Reshaping an antibody against a Sphingomonas cold-shock protein

The target is a cold-shock protein from Sphingomonas: MANFGKITTFDVAKGAGMIQPEKGGNPLRFERSALKWDRSDDPSADQRLTYDDGKDANGNACAVNVQPT

The starting antibody Fv, numbered sequentially along each chain: VH: EVQLQESGPGLVQPSQSLSITCTVSGFSLTKSSVHWVRQSPGKGLEWLGVIDAYGDTTYNAAFISRLSISKDNSKSQVFFKMNSLQTNDTAIYFCVRRGGLDVPVVYWGQGTLVTVSA VL: DVLMTQTPLSLPVSLGDQASISCRSSQTYVDPDFPALLEWYLQKPGQSPKLLIYKTSNRASGVPDRFSGSGSGTDFTLKISRVEAADLGVYYCFQSWQLPYTFGGGTKLEIK

Predicted starting complex, target first:
Amino acid sequence: MANFGKITTFDVAKGAGMIQPEKGGNPLRFERSALKWDRSDDPSADQRLTYDDGKDANGNACAVNVQPT
Amino acid sequence: EVQLQESGPGLVQPSQSLSITCTVSGFSLTKSSVHWVRQSPGKGLEWLGVIDAYGDTTYNAAFISRLSISKDNSKSQVFFKMNSLQTNDTAIYFCVRRGGLDVPVVYWGQGTLVTVSA
Amino acid sequence: DVLMTQTPLSLPVSLGDQASISCRSSQTYVDPDFPALLEWYLQKPGQSPKLLIYKTSNRASGVPDRFSGSGSGTDFTLKISRVEAADLGVYYCFQSWQLPYTFGGGTKLEIK
């Protein structure tokens, strides 16, 4: 089942951002490397995206395979 | 100069649908999101939903069953439709441009009063 | 849903006073790298809301430095160091870190 979320925060210098799950709950971090699209530009404000649940190297929840809808 | 202006029916009867058009200028709908917010005496300010630059929508779950937001980029218009209105849907309805990921750029329309009365 | 509770509901002041408005969220937001997406708006009589503070403590463009925001955990505060007549109206906090986005109930700043 696809996860849908909305981006509101992206820090270009850190190369990281936050996705708000549409189902509710805490926002999830994502790294620029998790963005899976054919453009080099940053996400736009309030953009709706799909993502997979993942874990970072420390075992913290994050979003991976972040794609346009 | 960024401007948003809501145009709605003013008066709606119970059980009918509400349609509001938000006409924008000074920015492109292909590069900005537009949110909808209403304000009523009983519930204050309520966030209803957003349409993003690509035309995808995210709705407040409390309204998702009866709310539809769409747009026409070439006409610089965002369309708000809500079905099955009741008297507690009486409110001022705003469209709100929100841009910027790091530093938000926020512009509100003047709002349009919608009264739901028999 | 994140409930935003504002106190007081009404805040009578004299011009030149310091004013302090509280907003409390029903859920904690904590991230070491990203501040809570907590905003403050002022709605003057007959006008639409206008952004004053974003990301808890940052003033929006053109907002005087007598406005300051702070917060941690569930507690957020807007302070006005010297109230002017132009500051009268209703203040709202707004959280946009979790869907659905929610506003506080408002605090009316009015003359004593």

All structures and binding changes here are computed predictions, not experimental observations.

Problem: Does the heavy-chain Y54E + light-chain Y29E variant gain or lose predicted affinity?

Solution: It loses predicted affinity, so the starting design stays. Heavy-chain Y54 lies against target R39 and Q47 and hydrogen-bonds to R39, whereas glutamate only grazes Q47. Light-chain position 29 still meets target P27. Losing the heavy-chain ring may be the cost, though the substitutions are not tested separately.

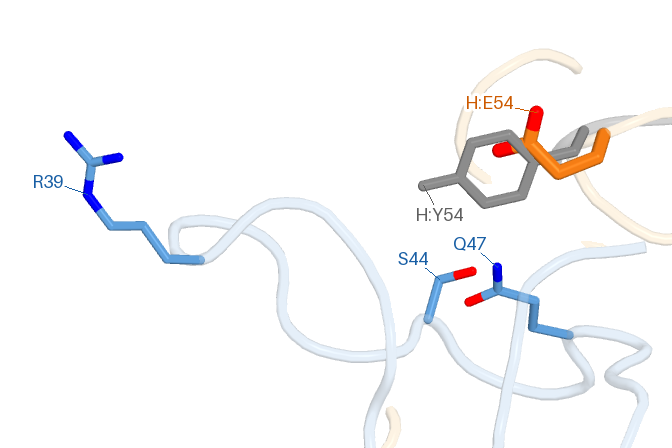
Heavy-chain Y54E near target R39, S44 and Q47, with the old side chain gray, the new one orange and target residues blue. Throughout, dashed lines are the polar contacts of just the one model drawn; the description keeps to bonds found in a majority of the models.

Problem: Is light-chain Q98K predicted to retain less affinity than the best design so far?

Solution: Yes, it is predicted to retain less and is dropped. Glutamine rests against target G25, while lysine moves to Q20. Light-chain K55 gains a hydrogen bond to target T9, but heavy-chain T58 loses target E22 and light-chain F34 loses target D11, suggesting a wider disturbance.

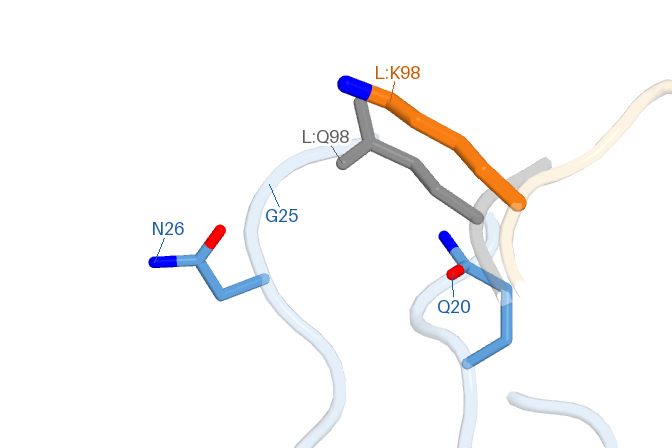
Light-chain Q98K with target Q20, G25 and N26.

Problem: Is the heavy-chain T57N variant a stronger predicted binder?

Solution: Yes, it is predicted to be stronger, and N57 is carried forward. In the second heavy-chain binding loop, threonine only brushes target E22 and R48, while asparagine hydrogen-bonds to R48 through its own backbone. The backbone of light-chain W97 also bonds to target Q20, although heavy-chain Y54 lets go of target R39. The benefit may come from how the loop settles.

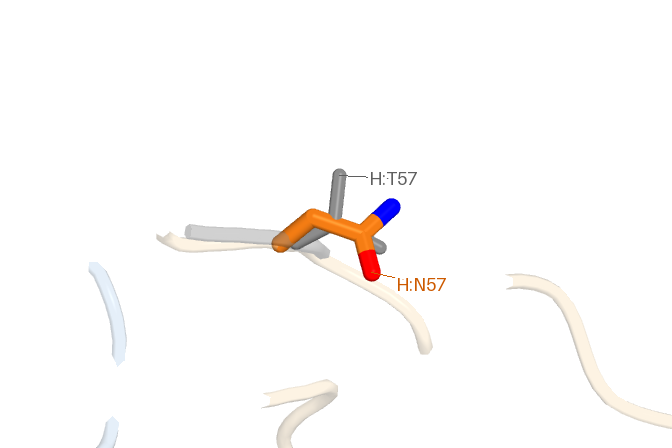
Heavy-chain T57N, with no target residue close enough to draw.

Problem: Does heavy-chain N57L gain or lose affinity in the model?

Solution: It loses a great deal of modelled affinity, so asparagine stays. The backbone bond to target R48 disappears, and packing around target K6, E22 and D46 thins, despite extra contacts from heavy-chain L101. Asparagine may support a backbone shape that threonine and leucine do not.

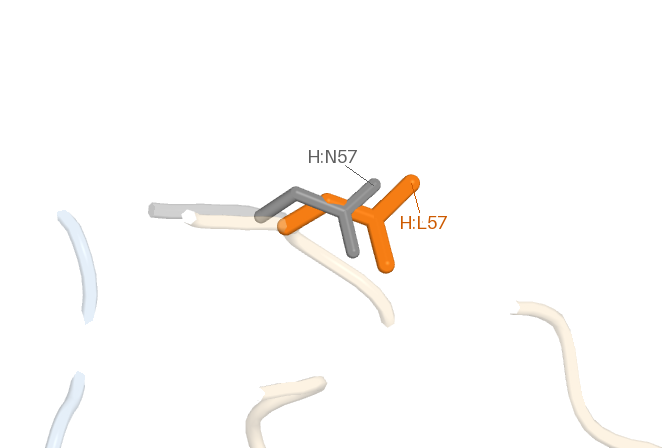
Heavy-chain N57L, with no target residue within drawing range.

Problem: Is heavy-chain G100M + light-chain W97H expected to retain less affinity than the best design so far?

Solution: Yes, far less is expected, and the pair is discarded. Beforehand, the glycine skims target A45 and the tryptophan backbone bonds to target Q20. The variant cannot be placed reliably on the target, so its contacts offer no explanation.

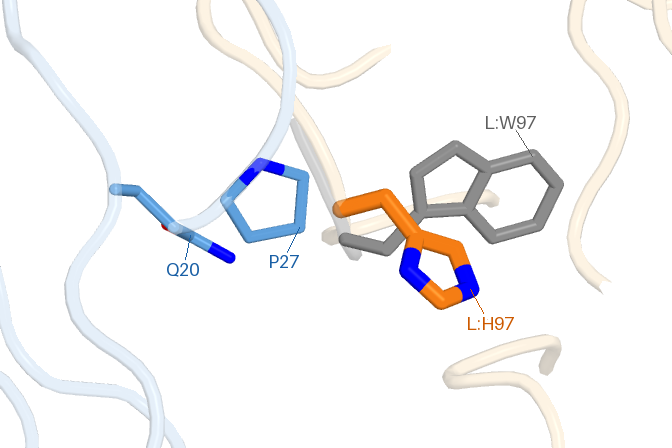
Light-chain W97H with target Q20 and P27, the variant laid onto the earlier design's pose.

Problem: Is the heavy-chain S33K + D52Y variant predicted to bind more strongly?

Solution: No, it is a weaker predicted binder and is set aside. Lysine replaces serine's hydrogen bond to target D46 with a salt bridge, but heavy-chain H35 loses its own bond to D46. Tyrosine leans on target K6, giving up aspartate's contacts with target Q47 and the R48 backbone. The new charge pairing apparently cannot repay the disruption.

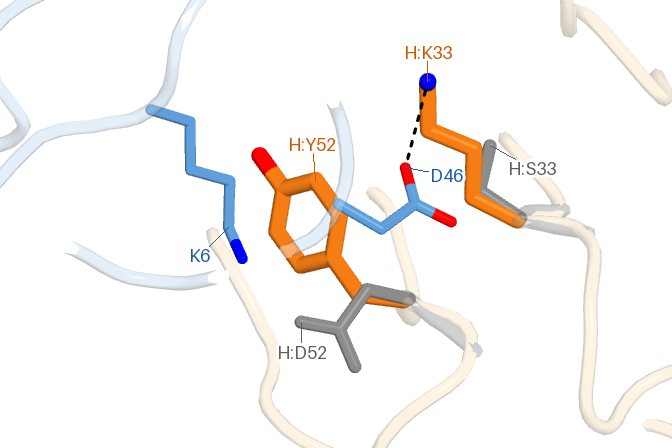
Heavy-chain S33K + D52Y with target K6 and D46, the old binder laid onto the new pose.

Problem: Does heavy-chain V50L + light-chain Y101F gain or lose computed affinity?

Solution: It loses computed affinity, and neither substitution is kept. Leucine touches target K6 and D46 just as valine does. Phenylalanine still sits against target K6 and Q20 but lacks the hydroxyl that hydrogen-bonds to them, a plausible cause of the decline. The bond from heavy-chain N57 to target R48 also goes.

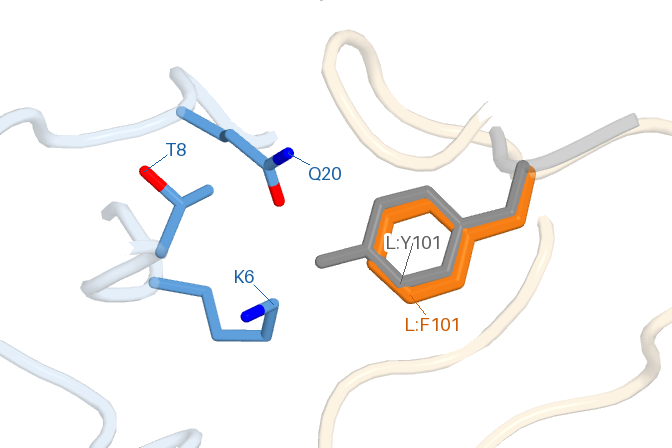
Light-chain Y101F with target K6, T8 and Q20.

Problem: Does heavy-chain T58I + light-chain S96R retain less predicted affinity than the best design so far?

Solution: No, it is predicted to hold more, and both substitutions are carried forward. Isoleucine gives up threonine's hydrogen bond to target E22 but lies against R48 as well as K6 and E22. These charged residues have hydrocarbon stems that can suit a nonpolar neighbor. Arginine keeps serine's backbone bond to target Q20, while bringing a positive charge close to K6. Better packing may outweigh that repulsion, but neither substitution can be credited alone.

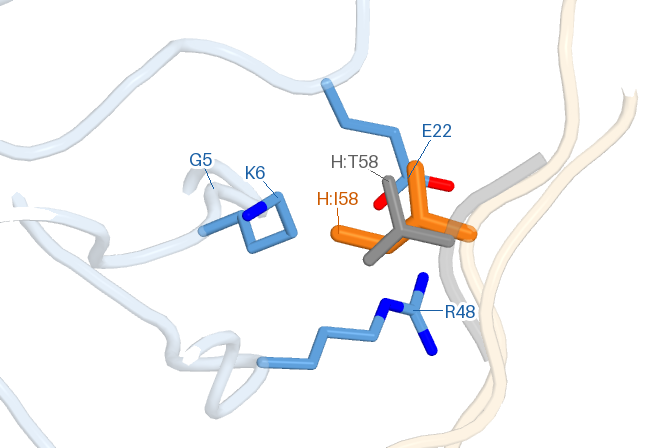
Heavy-chain T58I with target G5, K6, E22 and R48.

Problem: Is heavy-chain Y54T + light-chain F34V a stronger binder in the model?

Solution: No, it is modelled as far weaker, so both rings stay. The tyrosine rests on target Q47, and the phenylalanine covers target T9, D11, A16, G17 and M18. Smaller side chains probably cannot span these surfaces, though the variant yields no dependable binding arrangement to check.

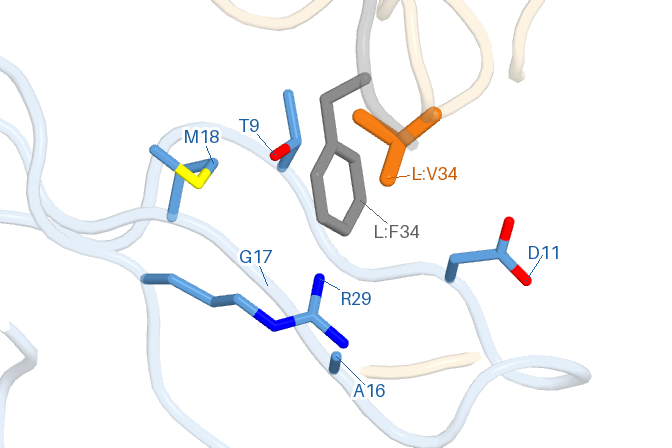
Light-chain F34V with target T9, D11, A16, G17, M18 and R29.

Problem: Does heavy-chain H35R + Y54K gain or lose predicted affinity?

Solution: Predicted affinity falls sharply, and the variant is dropped. Arginine turns histidine's hydrogen bond with target D46 into a salt bridge, but also approaches the positive target K6. Lysine makes only glancing contacts where tyrosine lay against target Q47. Repulsion, lost packing or both may be responsible.

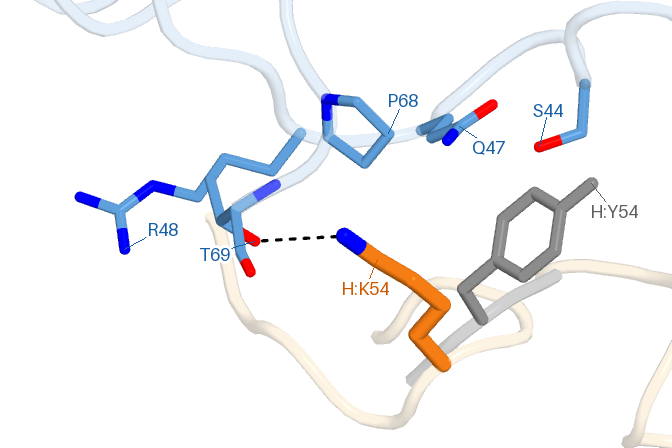
Heavy-chain Y54K with target S44, Q47, R48, P68 and T69.

Problem: Is heavy-chain D52E + light-chain L37I predicted to retain less affinity than the best design so far?

Solution: Yes, it is predicted to retain much less and is not kept. One carbon longer than aspartate, glutamate abandons target Q47 and the R48 backbone for a salt bridge with K6, landing near the negative D46. Heavy-chain S33 and H35 lose their hydrogen bonds to target D46. Light-chain position 37 hardly meets the target either way, making glutamate the likelier cause.

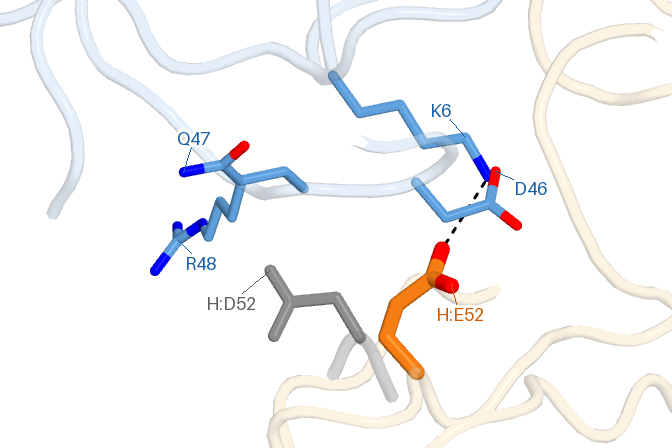
Heavy-chain D52E with target K6, D46, Q47 and R48.

Problem: Is the light-chain L99N + Y101Q variant a stronger predicted binder?

Solution: Yes, it is predicted to be stronger and becomes the best design so far. Asparagine loses leucine's contact with target K6, keeps Q20 and hydrogen-bonds to the E22 backbone. Glutamine sheds tyrosine's packing but preserves the hydrogen bonds to target K6 and Q20, which phenylalanine could not. That suggests polar groups matter more here than a ring. Heavy-chain L101 also gains contacts with target I7, T9 and F10, so the benefit may be spread out.

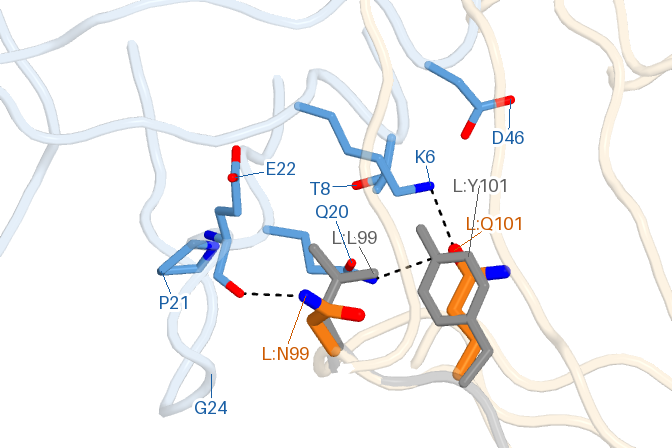
Light-chain L99N + Y101Q with target residues including K6, Q20 and E22.

Problem: Does heavy-chain S33F gain or lose modelled affinity?

Solution: It suffers a large loss of modelled affinity, so serine stays. Serine nestles against target D46 and hydrogen-bonds to it. Phenylalanine has no hydroxyl and is probably too bulky, though no trustworthy placement of the variant emerges.

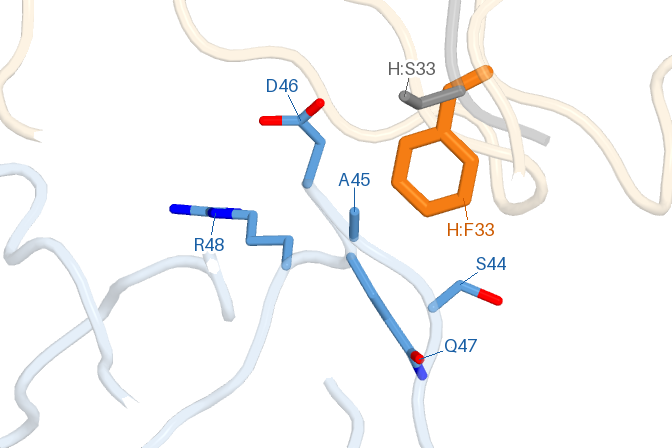
Heavy-chain S33F with target S44 through R48.

Problem: Does heavy-chain G99E + D102F retain less computed affinity than the best design so far?

Solution: Yes, computed affinity is far lower, and the pair is discarded. Phenylalanine removes a negative charge near target D11 and settles against D46, while position 99 remains marginal. Light-chain Q101, however, loses its hydrogen bonds to target K6 and Q20, which may cost more than easing the repulsion saves.

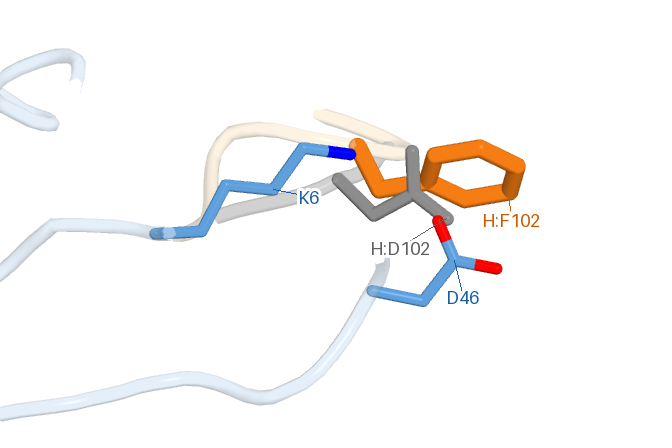
Heavy-chain D102F with target K6 and D46, the old binder laid onto the new pose.

Problem: Is heavy-chain I58E + light-chain R96S expected to bind more strongly?

Solution: No, it is expected to be much weaker and is dropped. In the best design so far, the arginine now forms a salt bridge with target D46, which serine cannot make. Glutamate would replace isoleucine's nonpolar surface with a negative charge beside target E22. Both explanations are tentative, since the variant's position on the target is uncertain.

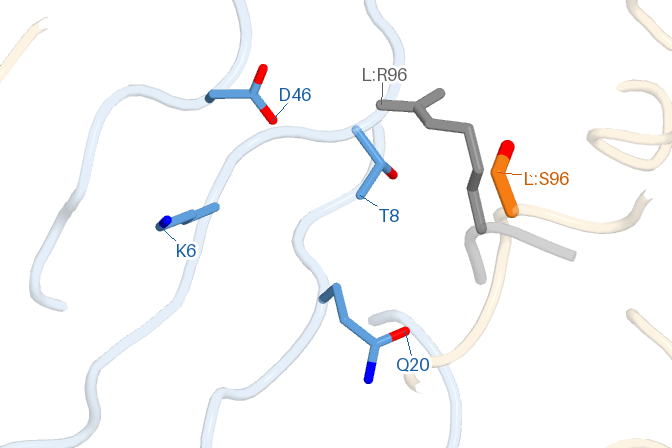
Light-chain R96S with target K6, T8, Q20 and D46.

Problem: Does heavy-chain H35Y gain or lose predicted affinity?

Solution: Neither; predicted affinity is about the same, and histidine stays. Tyrosine preserves the hydrogen bond and packing with target D46, which may be why it is tolerated. Its added hydrogen bond to target K6 brings no clear benefit.

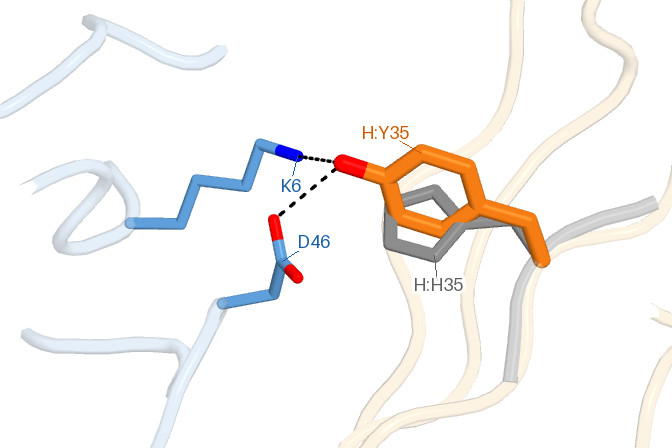
Heavy-chain H35Y with target K6 and D46.

Problem: Is light-chain W97L predicted to retain less affinity than the best design so far?

Solution: Yes, it is predicted to retain far less, so tryptophan stays. Its ring now lies against target P27, which leucine scarcely reaches. Light-chain R96 and N99 also lose contacts with target Q20, suggesting that the ring helps position the third light-chain binding loop.

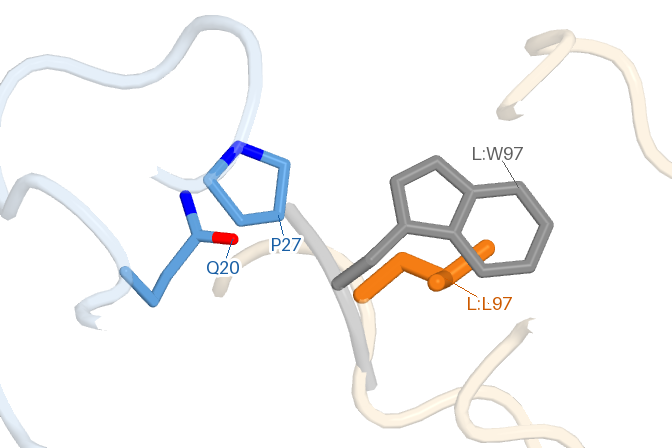
Light-chain W97L with target Q20 and P27.

Problem: Is heavy-chain K31H + S33Y a stronger binder in the model?

Solution: No, it is modelled as far weaker and is set aside. The antibody sits differently, with histidine at target N58 and N60 and tyrosine at target N26 and P27. The original lysine only brushes target S44, so replacing the small serine at target D46 seems the likelier trigger.

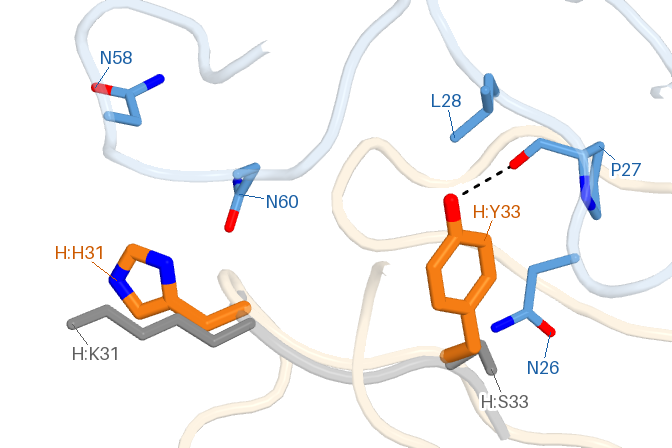
Heavy-chain K31H + S33Y with target N26, P27, L28, N58 and N60, the old binder laid onto the new pose.

The best design overall carries heavy-chain T57N + T58I and light-chain S96R + L99N + Y101Q. It is predicted to bind far better than the start, and its interface is modelled with confidence.

Its sequence is: VH: EVQLQESGPGLVQPSQSLSITCTVSGFSLTKSSVHWVRQSPGKGLEWLGVIDAYGDNIYNAAFISRLSISKDNSKSQVFFKMNSLQTNDTAIYFCVRRGGLDVPVVYWGQGTLVTVSA VL: DVLMTQTPLSLPVSLGDQASISCRSSQTYVDPDFPALLEWYLQKPGQSPKLLIYKTSNRASGVPDRFSGSGSGTDFTLKISRVEAADLGVYYCFQRWQNPQTFGGGTKLEIK

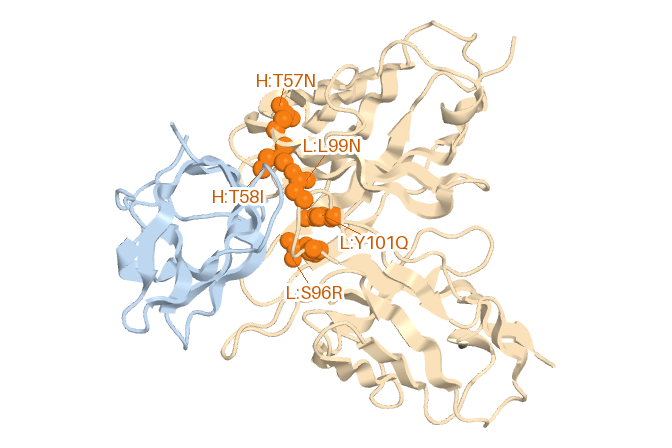
The final complex, with the target pale blue, the binder pale orange and side chains that differ from the start as orange spheres.

The predictions favor well-fitted polar partners around target D46, K6 and Q20. For D46, that means a small serine at heavy-chain 33 and histidine or tyrosine at 35, with a short aspartate at 52 holding the nearby target R48 backbone. Light-chain 101 appears to need a side chain that hydrogen-bonds to target K6 and Q20, and glutamine does best alongside light-chain N99. Asparagine is favored at heavy-chain 57, and nonpolar heavy-chain I58 is favored together with light-chain R96.

Around that polar center, the predictions favor aromatic rings: light-chain W97 on target P27 and, judging only from paired substitutions, light-chain F34 over target A16 to M18 and heavy-chain Y54 on target Q47. They argue against shrinking those rings, enlarging heavy-chain 33 or 52, and adding a salt bridge at the expense of the hydrogen bonds to target D46.